# Substitutions in a minibinder against a cyclic nucleotide-binding protein

The target was a cyclic nucleotide-binding protein from Gammaproteobacteria.

Target sequence: MTPAELFEYFQENKICESLTRDDVEVMAQFLQEKTLKKGDIISDMGDIGDSMFFIVEGKVGFTATDGQDEAEIGQQGPGNLIGEMSFFDNVPRMMRMSAYSKKVKLLQLTRPMYQRLKVEHPYIAVNIIENAVVSLDRLIRALSNDVSQFEHYMKGFGRH

Starting binder sequence: GLTDEELLKKKPEDLTNDQRIKIVKEIVRAKKKAERIFKNAGEDVDVVKLIQGDGPEVTYILDEKTKLSEDNKKEIIQILIRIKKLLILVKFT

Folding the sequences together gives this model.
Amino acid sequence: MTPAELFEYFQENKICESLTRDDVEVMAQFLQEKTLKKGDIISDMGDIGDSMFFIVEGKVGFTATDGQDEAEIGQQGPGNLIGEMSFFDNVPRMMRMSAYSKKVKLLQLTRPMYQRLKVEHPYIAVNIIENAVVSLDRLIRALSNDVSQFEHYMKGFGRH
Amino acid sequence: GLTDEELLKKKPEDLTNDQRIKIVKEIVRAKKKAERIFKNAGEDVDVVKLIQGDGPEVTYILDEKTKLSEDNKKEIIQILIRIKKLLILVKFT
């Protein structure tokens, strides 16, 4: 993936929007492209997150267990940053991340590369952090909206 | 263990790893319960799509794409609210 393609990916997905083309050219030097096939494991349950990933192509599935069975809980597509929570808070990953589509392309940012990015290009590192914060805020607001709509829907059924 | 209500009151930073594991187990069990409700009603609905769907998409599917009873629809919605709240608590993103 060229720096120009990476810039277009960021603009199309409204992530890291304040980075210039020159900023993205620098950032690209800190990212490693990974291509995966369906079923390939990105990280397993219990792993400490040493990387976060941007999804460029395909779908990533999240699998959890109740101790007896494993179940798919969700999936994420292009434009999403994944793995960032365990990366930042060092909590072990609670779910397996794996390639769910025939082809998955990721941009990996490892912890050593992120630490260098913070020192050498702090503006770029701040933009990544801000993107993660905005993503989390949107998720919380969407939950609040969903709960409100579901409660309204249920008023027609009663609780007893 | 803490009840679901007690877990939902906790801030993510206050959870132990054992509590996080318990939350994830509860999400899986809740999903399996929803799948059983659809199966027993003869409906072929992808519960993952409902977990990830917004309010209008979910209610449209329940009302227009299934023949579930009102009791079953209510139970599905209660399960989905629980799963969504638990997912936020363990920061699934």

All structures and outcomes reported here were computed, and none rests on an experimental measurement.

(1) With I81Q+K84R, the binder was predicted to grip the target about as well as the starting design, which remained the baseline. Both positions lie in binder helix 5. Q81 still lay against target F150, and R84 kept the salt bridge to target D146 and the packing against L143 and F150. Arginine probably served because, like lysine, it carries a positive charge on a long chain.

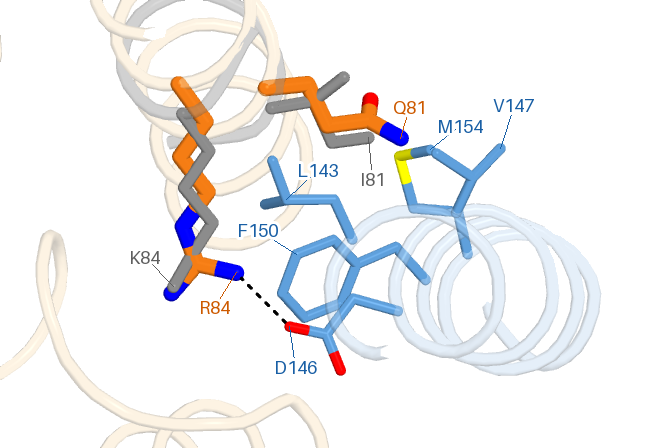
I81Q+K84R near target L143, D146 and F150, with old side chains in gray, new ones in orange and target residues in blue. Dashes in these pictures mark polar contacts in a single prediction; the text counts only contacts that most of the models share.

(2) L87F was an affinity-neutral substitution in the prediction and was not kept. Leucine and phenylalanine both met target I73 from helix 5. Elsewhere, binder K85 gained a salt bridge to target E151 and binder T93 lost a hydrogen bond to target E84, but the larger hydrophobic side chain brought no evident net benefit.

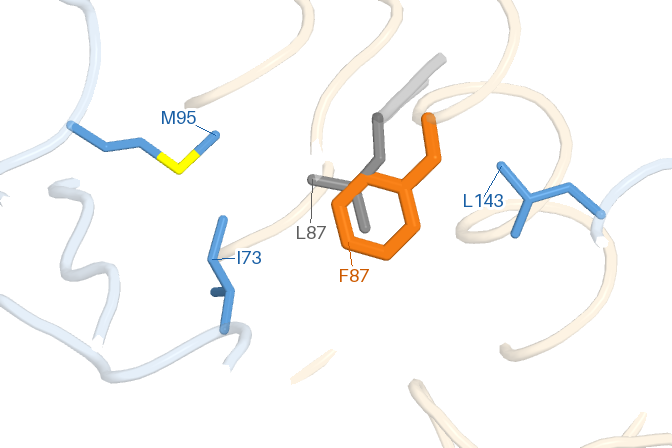
L87F beside target I73, M95 and L143.

(3) G55F made the design a stronger predicted binder, and it became the baseline. In helix 4, glycine had offered only a backbone hydrogen bond to target D146. Phenylalanine preserved that bond and set its ring against target Q149, F150 and Y153. Covering this largely aromatic surface probably outweighed losses elsewhere, such as the contact of binder P56 with target Q149.

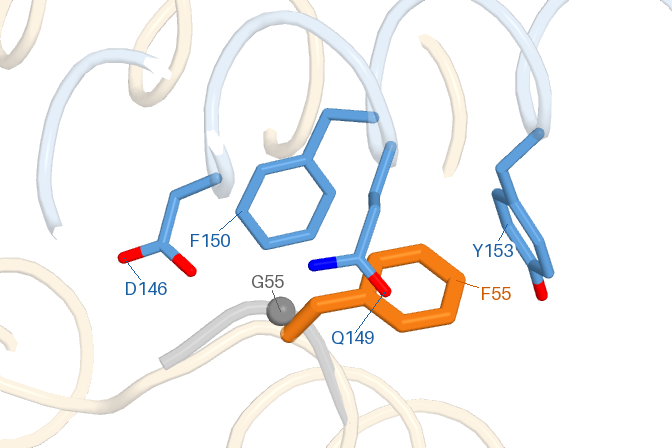
G55F with target D146, Q149, F150 and Y153.

(4) When I21L was introduced into the baseline, predicted binding held steady, and the substitution was not retained. Isoleucine in helix 2 had only grazed target M94, whereas leucine rested against it. Binder R20 and V24 already contacted that methionine, so further packing may have had little to add.

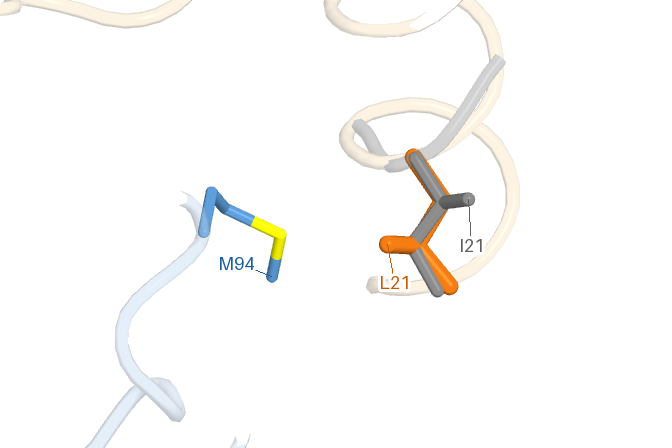
I21L next to target M94.

(5) The G53H form was predicted to perform worse than the baseline and was dropped. This loop position made only marginal contact with target D146 before and after, although binder D63 and K73 lost contacts with target Y153 and F157, respectively. Glycine permits backbone angles that other residues adopt poorly, so histidine may have strained the loop leading into helix 4.

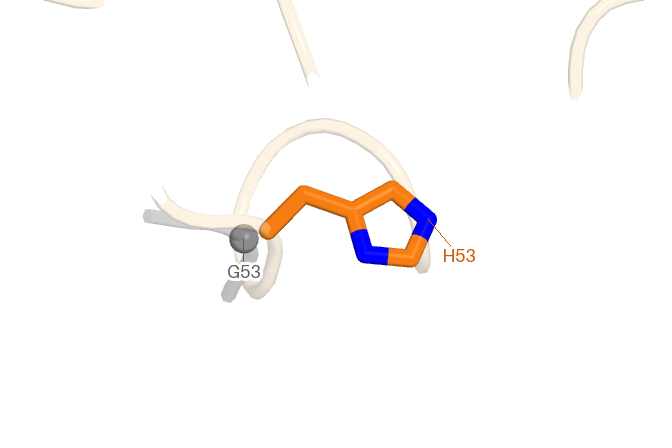
G53H, with no target residue near enough to be drawn.

(6) With Q78V, the modelled grip on the target weakened, and the baseline stood. Glutamine in helix 5 had lain against target M154, which the shorter valine scarcely reached. Binder E70 and I77 also lost contact with target F157. A side chain that branches next to the backbone may have sat poorly here and disturbed its neighbors.

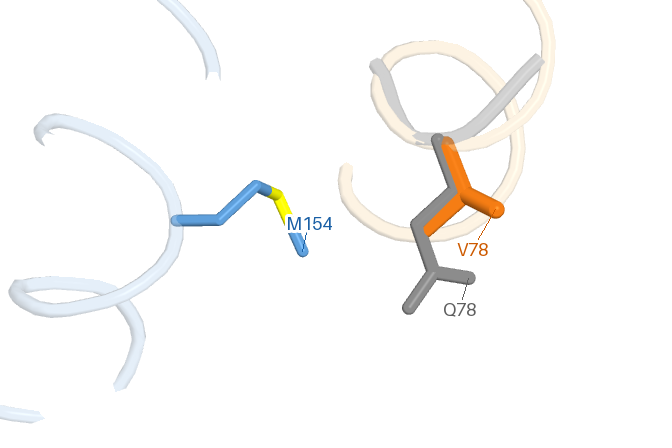
Q78V beside target M154.

(7) Q52I+I77M was computed to reduce affinity and was not carried forward. In helix 3, I52 stayed against target G74 but could not replace the hydrogen bond from glutamine to the backbone of target Q75. In helix 5, M77 retained target F150, Y153 and M154 but lost F157. The missing hydrogen bond was a plausible cause, although neither substitution was tested alone.

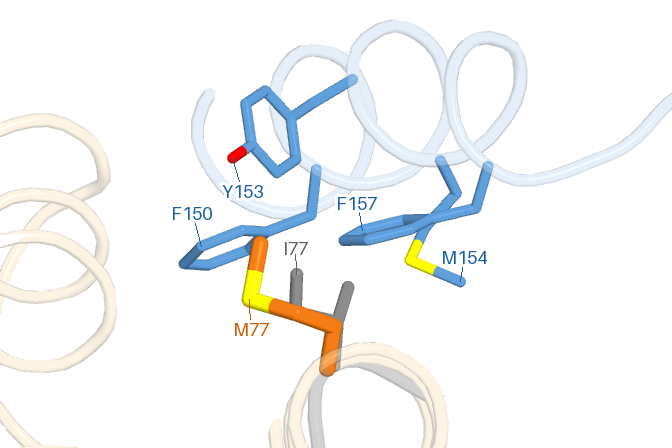
I77M among target F150, Y153, M154 and F157.

(8) D54N+T59M yielded a stronger predicted binder, which became the baseline. Loop residue 54 remained at the fringe of target D146, where removing a negative charge may have eased repulsion. In helix 4, methionine replaced threonine against target Y153 and may have fitted the ring better. Binder K73 also took over from D63 in hydrogen bonding to that tyrosine. The gain could not be assigned to either substitution individually.

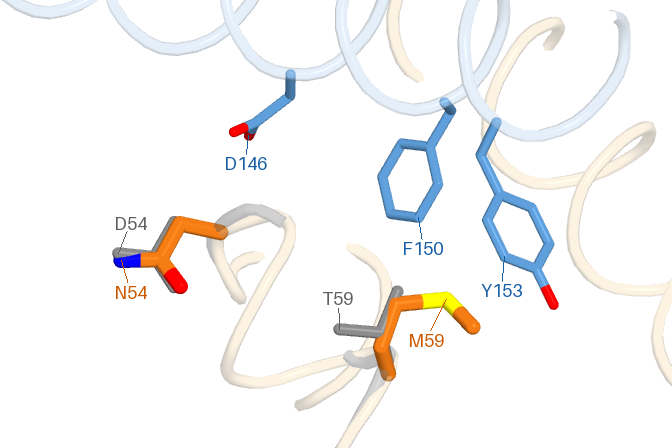
D54N+T59M with target D146, F150 and Y153.

(9) When V24S+F92L was introduced, predicted binding declined, and the baseline was unchanged. In helix 2, serine exchanged the nonpolar contact of valine with target M94 for a hydrogen bond to the backbone of target T65. Near the binder's C terminus, L92 met target I140, whereas F92 had met target M95. Reduced hydrophobic cover of these methionines may have contributed, but the effects were not separated.

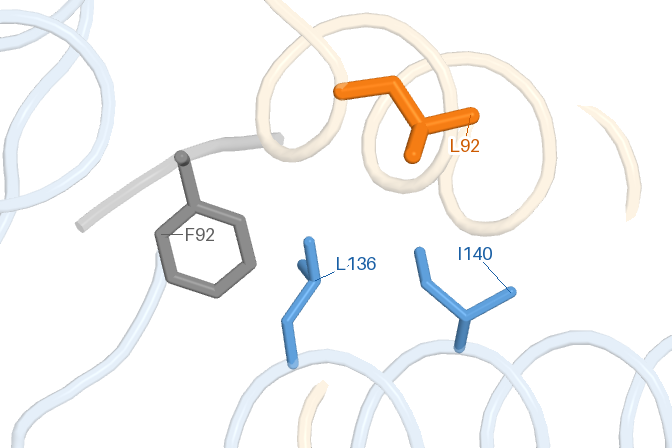
F92L near target L136 and I140, with the old binder superimposed on the new pose.

(10) The I21V+F92H form performed on a par with the baseline in the prediction and was not adopted. Binder residue 21 still only brushed target M94. Histidine at 92 lost the contact with target M95 and found no stable replacement. That contact therefore seemed dispensable, which cast some suspicion on V24S in design 9 without establishing its role.

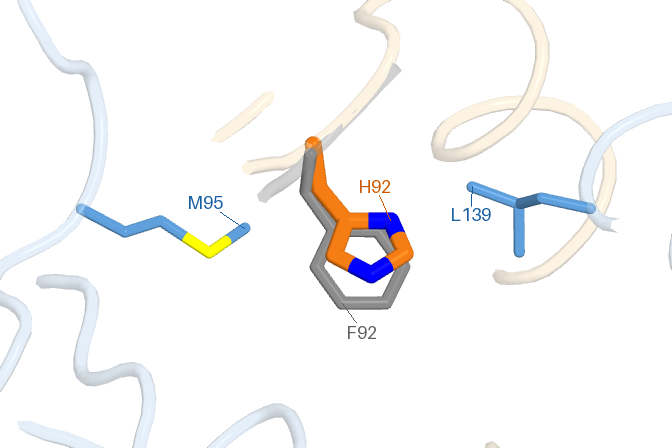
F92H with target M95 and L139.

(11) With K31V+N40D, the binder was expected to hold the target about as well as before, and neither helix 2 substitution was kept. Valine gave up the hydrogen bond from lysine to the backbone of target E72 and touched A71 instead, while binder residue 40 stayed out of contact. Binder K32 lost its salt bridges to target D66 and D69, but a new one from binder R29 to D66 may have compensated.

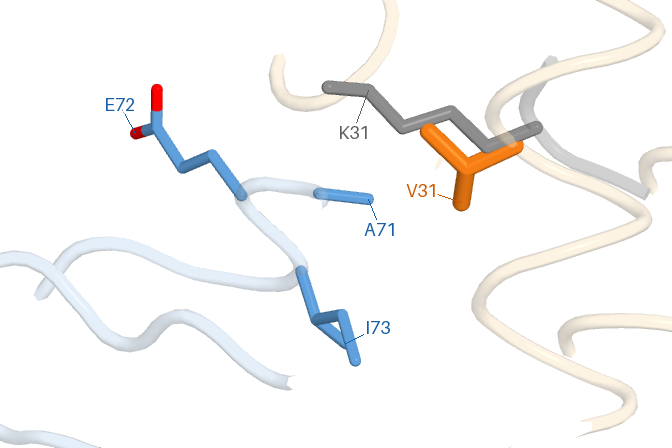
K31V alongside target A71, E72 and I73.

(12) K67N was neutral for predicted affinity, leaving the baseline in place. Neither side chain at this loop position engaged the target consistently. The hydrogen bond from binder K73 to target Y153 disappeared without evident cost, suggesting that it was not essential to the gain in design 8.

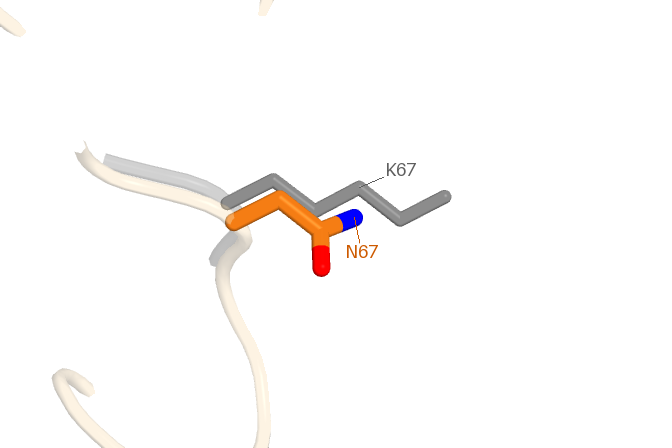
K67N, with no target residue within drawing distance.

(13) D4I left the design a stronger binder in the prediction and was carried into the baseline. Neither aspartate nor isoleucine at this helix 1 position made lasting contact with the target, and elsewhere binder K91 merely lost contact with target M85. The contacts did not explain the improvement.

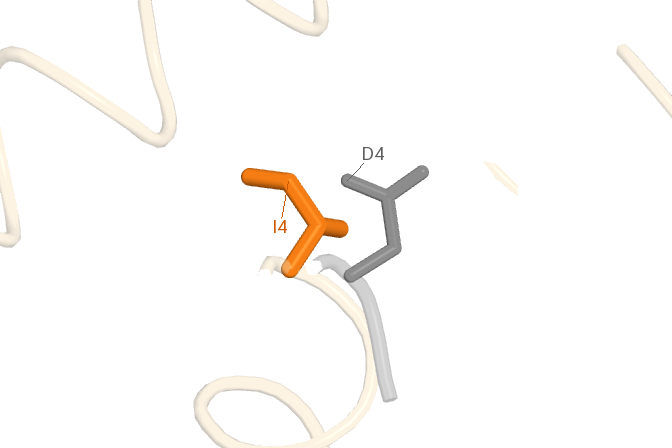
D4I, with no target residue close enough to appear.

(14) On introduction of F55Y, computed binding stayed level, and phenylalanine was retained. Tyrosine reproduced the backbone hydrogen bond to target D146 and the packing against Q149, F150 and Y153. The shared aromatic ring appeared to be the useful feature, with no evident contribution from the added hydroxyl.

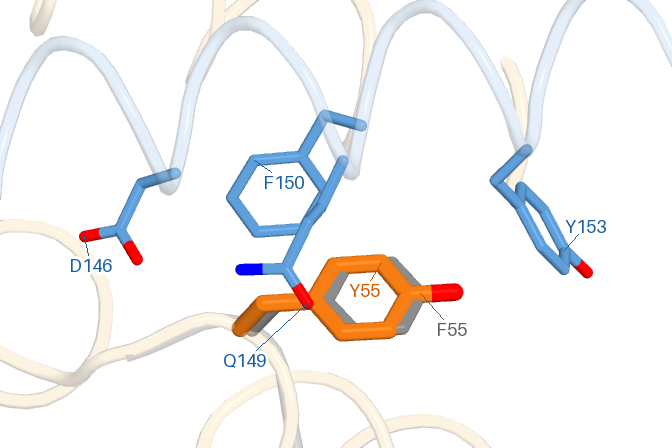
F55Y with target D146, Q149, F150 and Y153.

(15) The K84N form was predicted to fare worse than the baseline and was discarded. Lysine had formed a salt bridge with target D146 while lying along L143 and F150. The shorter, uncharged asparagine reached only L143. Together with the tolerance of arginine in design 1, this suggested that the position needed length, positive charge or both.

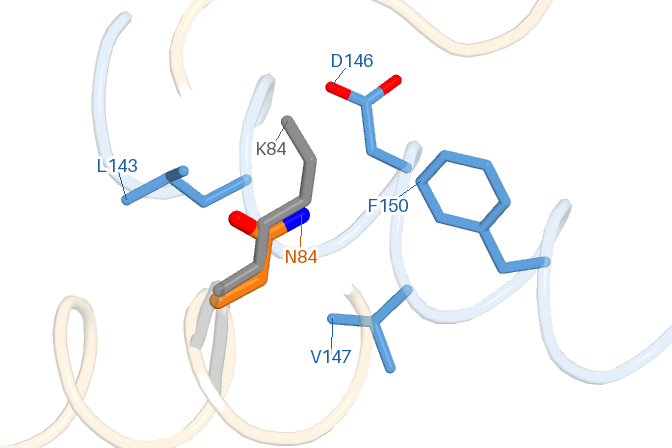
K84N facing target L143, D146, V147 and F150.

(16) With I77V, the predicted grip was about the same, and isoleucine stayed in the baseline. Valine still reached target F150, Y153 and M154, so a slightly smaller hydrophobic side chain apparently sufficed. Binder E70 lost contact with target F157, as in design 6, but here without an evident penalty.

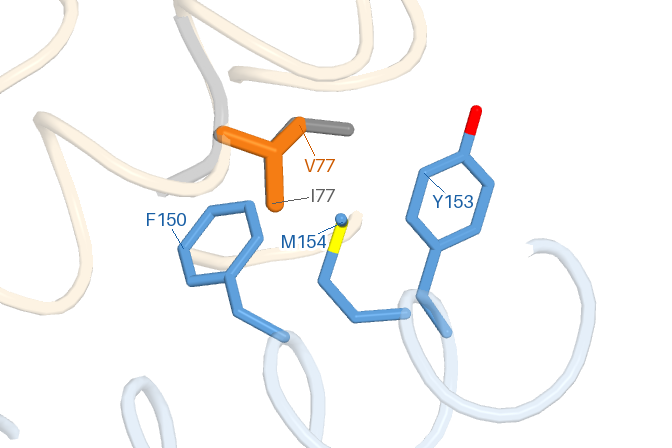
I77V among target F150, Y153 and M154.

(17) Q78G was modelled as an affinity-neutral substitution and was not kept. Glycine abolished the contact of this position with target M154, while binder I88 gained one with target S144. Loss of the M154 contact alone was therefore unlikely to explain the decline with Q78V, which more plausibly arose from the branched shape of valine.

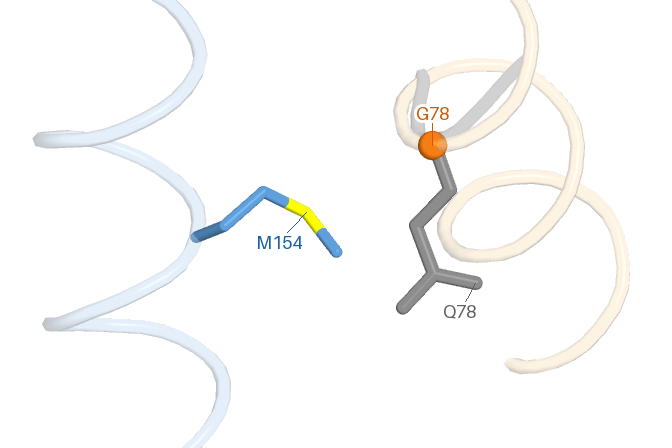
Q78G beside target M154.

The best design overall was design 13, which carried D4I+D54N+G55F+T59M and was predicted to bind far better than the starting binder.

Final binder sequence: GLTIEELLKKKPEDLTNDQRIKIVKEIVRAKKKAERIFKNAGEDVDVVKLIQGNFPEVMYILDEKTKLSEDNKKEIIQILIRIKKLLILVKFT

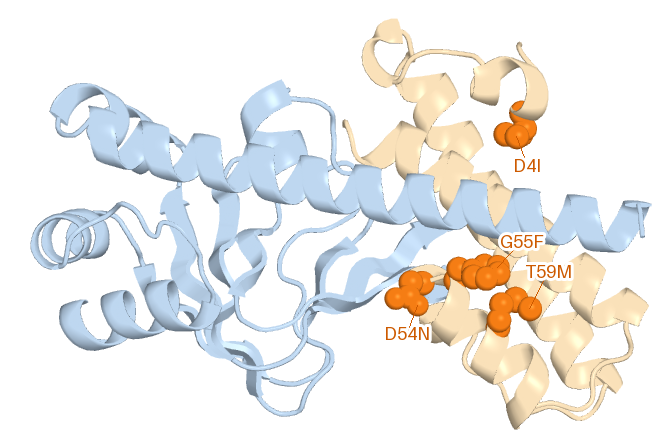
The final complex, with the target in pale blue, the binder in pale orange and the side chains of D4I+D54N+G55F+T59M as orange spheres.

The predictions favored hydrophobic cover of the target's helical surface around F150, Y153 and M154. The clearest preference was for an aromatic ring at binder position 55, where phenylalanine and tyrosine served equally. Isoleucine or valine suited position 77, and methionine at 59 was favored jointly with uncharged asparagine at 54. Beside this patch, target D146 was best matched by a long, positively charged side chain at binder position 84. Isoleucine at position 4 was also favored, for no reason visible at the interface.

A second patch joined binder helices 2 and 3 to the target's strands and loops. Binder V24 covered target M94, and binder I27, V28 and V48 supplied nonpolar contacts around target A64 and I73. Binder K32 paired with target D66 and D69, and binder Q52 hydrogen bonded to the backbone of target Q75. Keeping a nonpolar residue at 24 and a hydrogen-bonding one at 52 appeared prudent, although the evidence came only from paired substitutions.

The predictions disfavored histidine in place of the binder's loop glycine at 53, valine at 78 and the short, neutral asparagine at 84, as well as the pairs Q52I+I77M and V24S+F92L. Extra packing at 21 or a larger side chain at 87 brought no predicted benefit.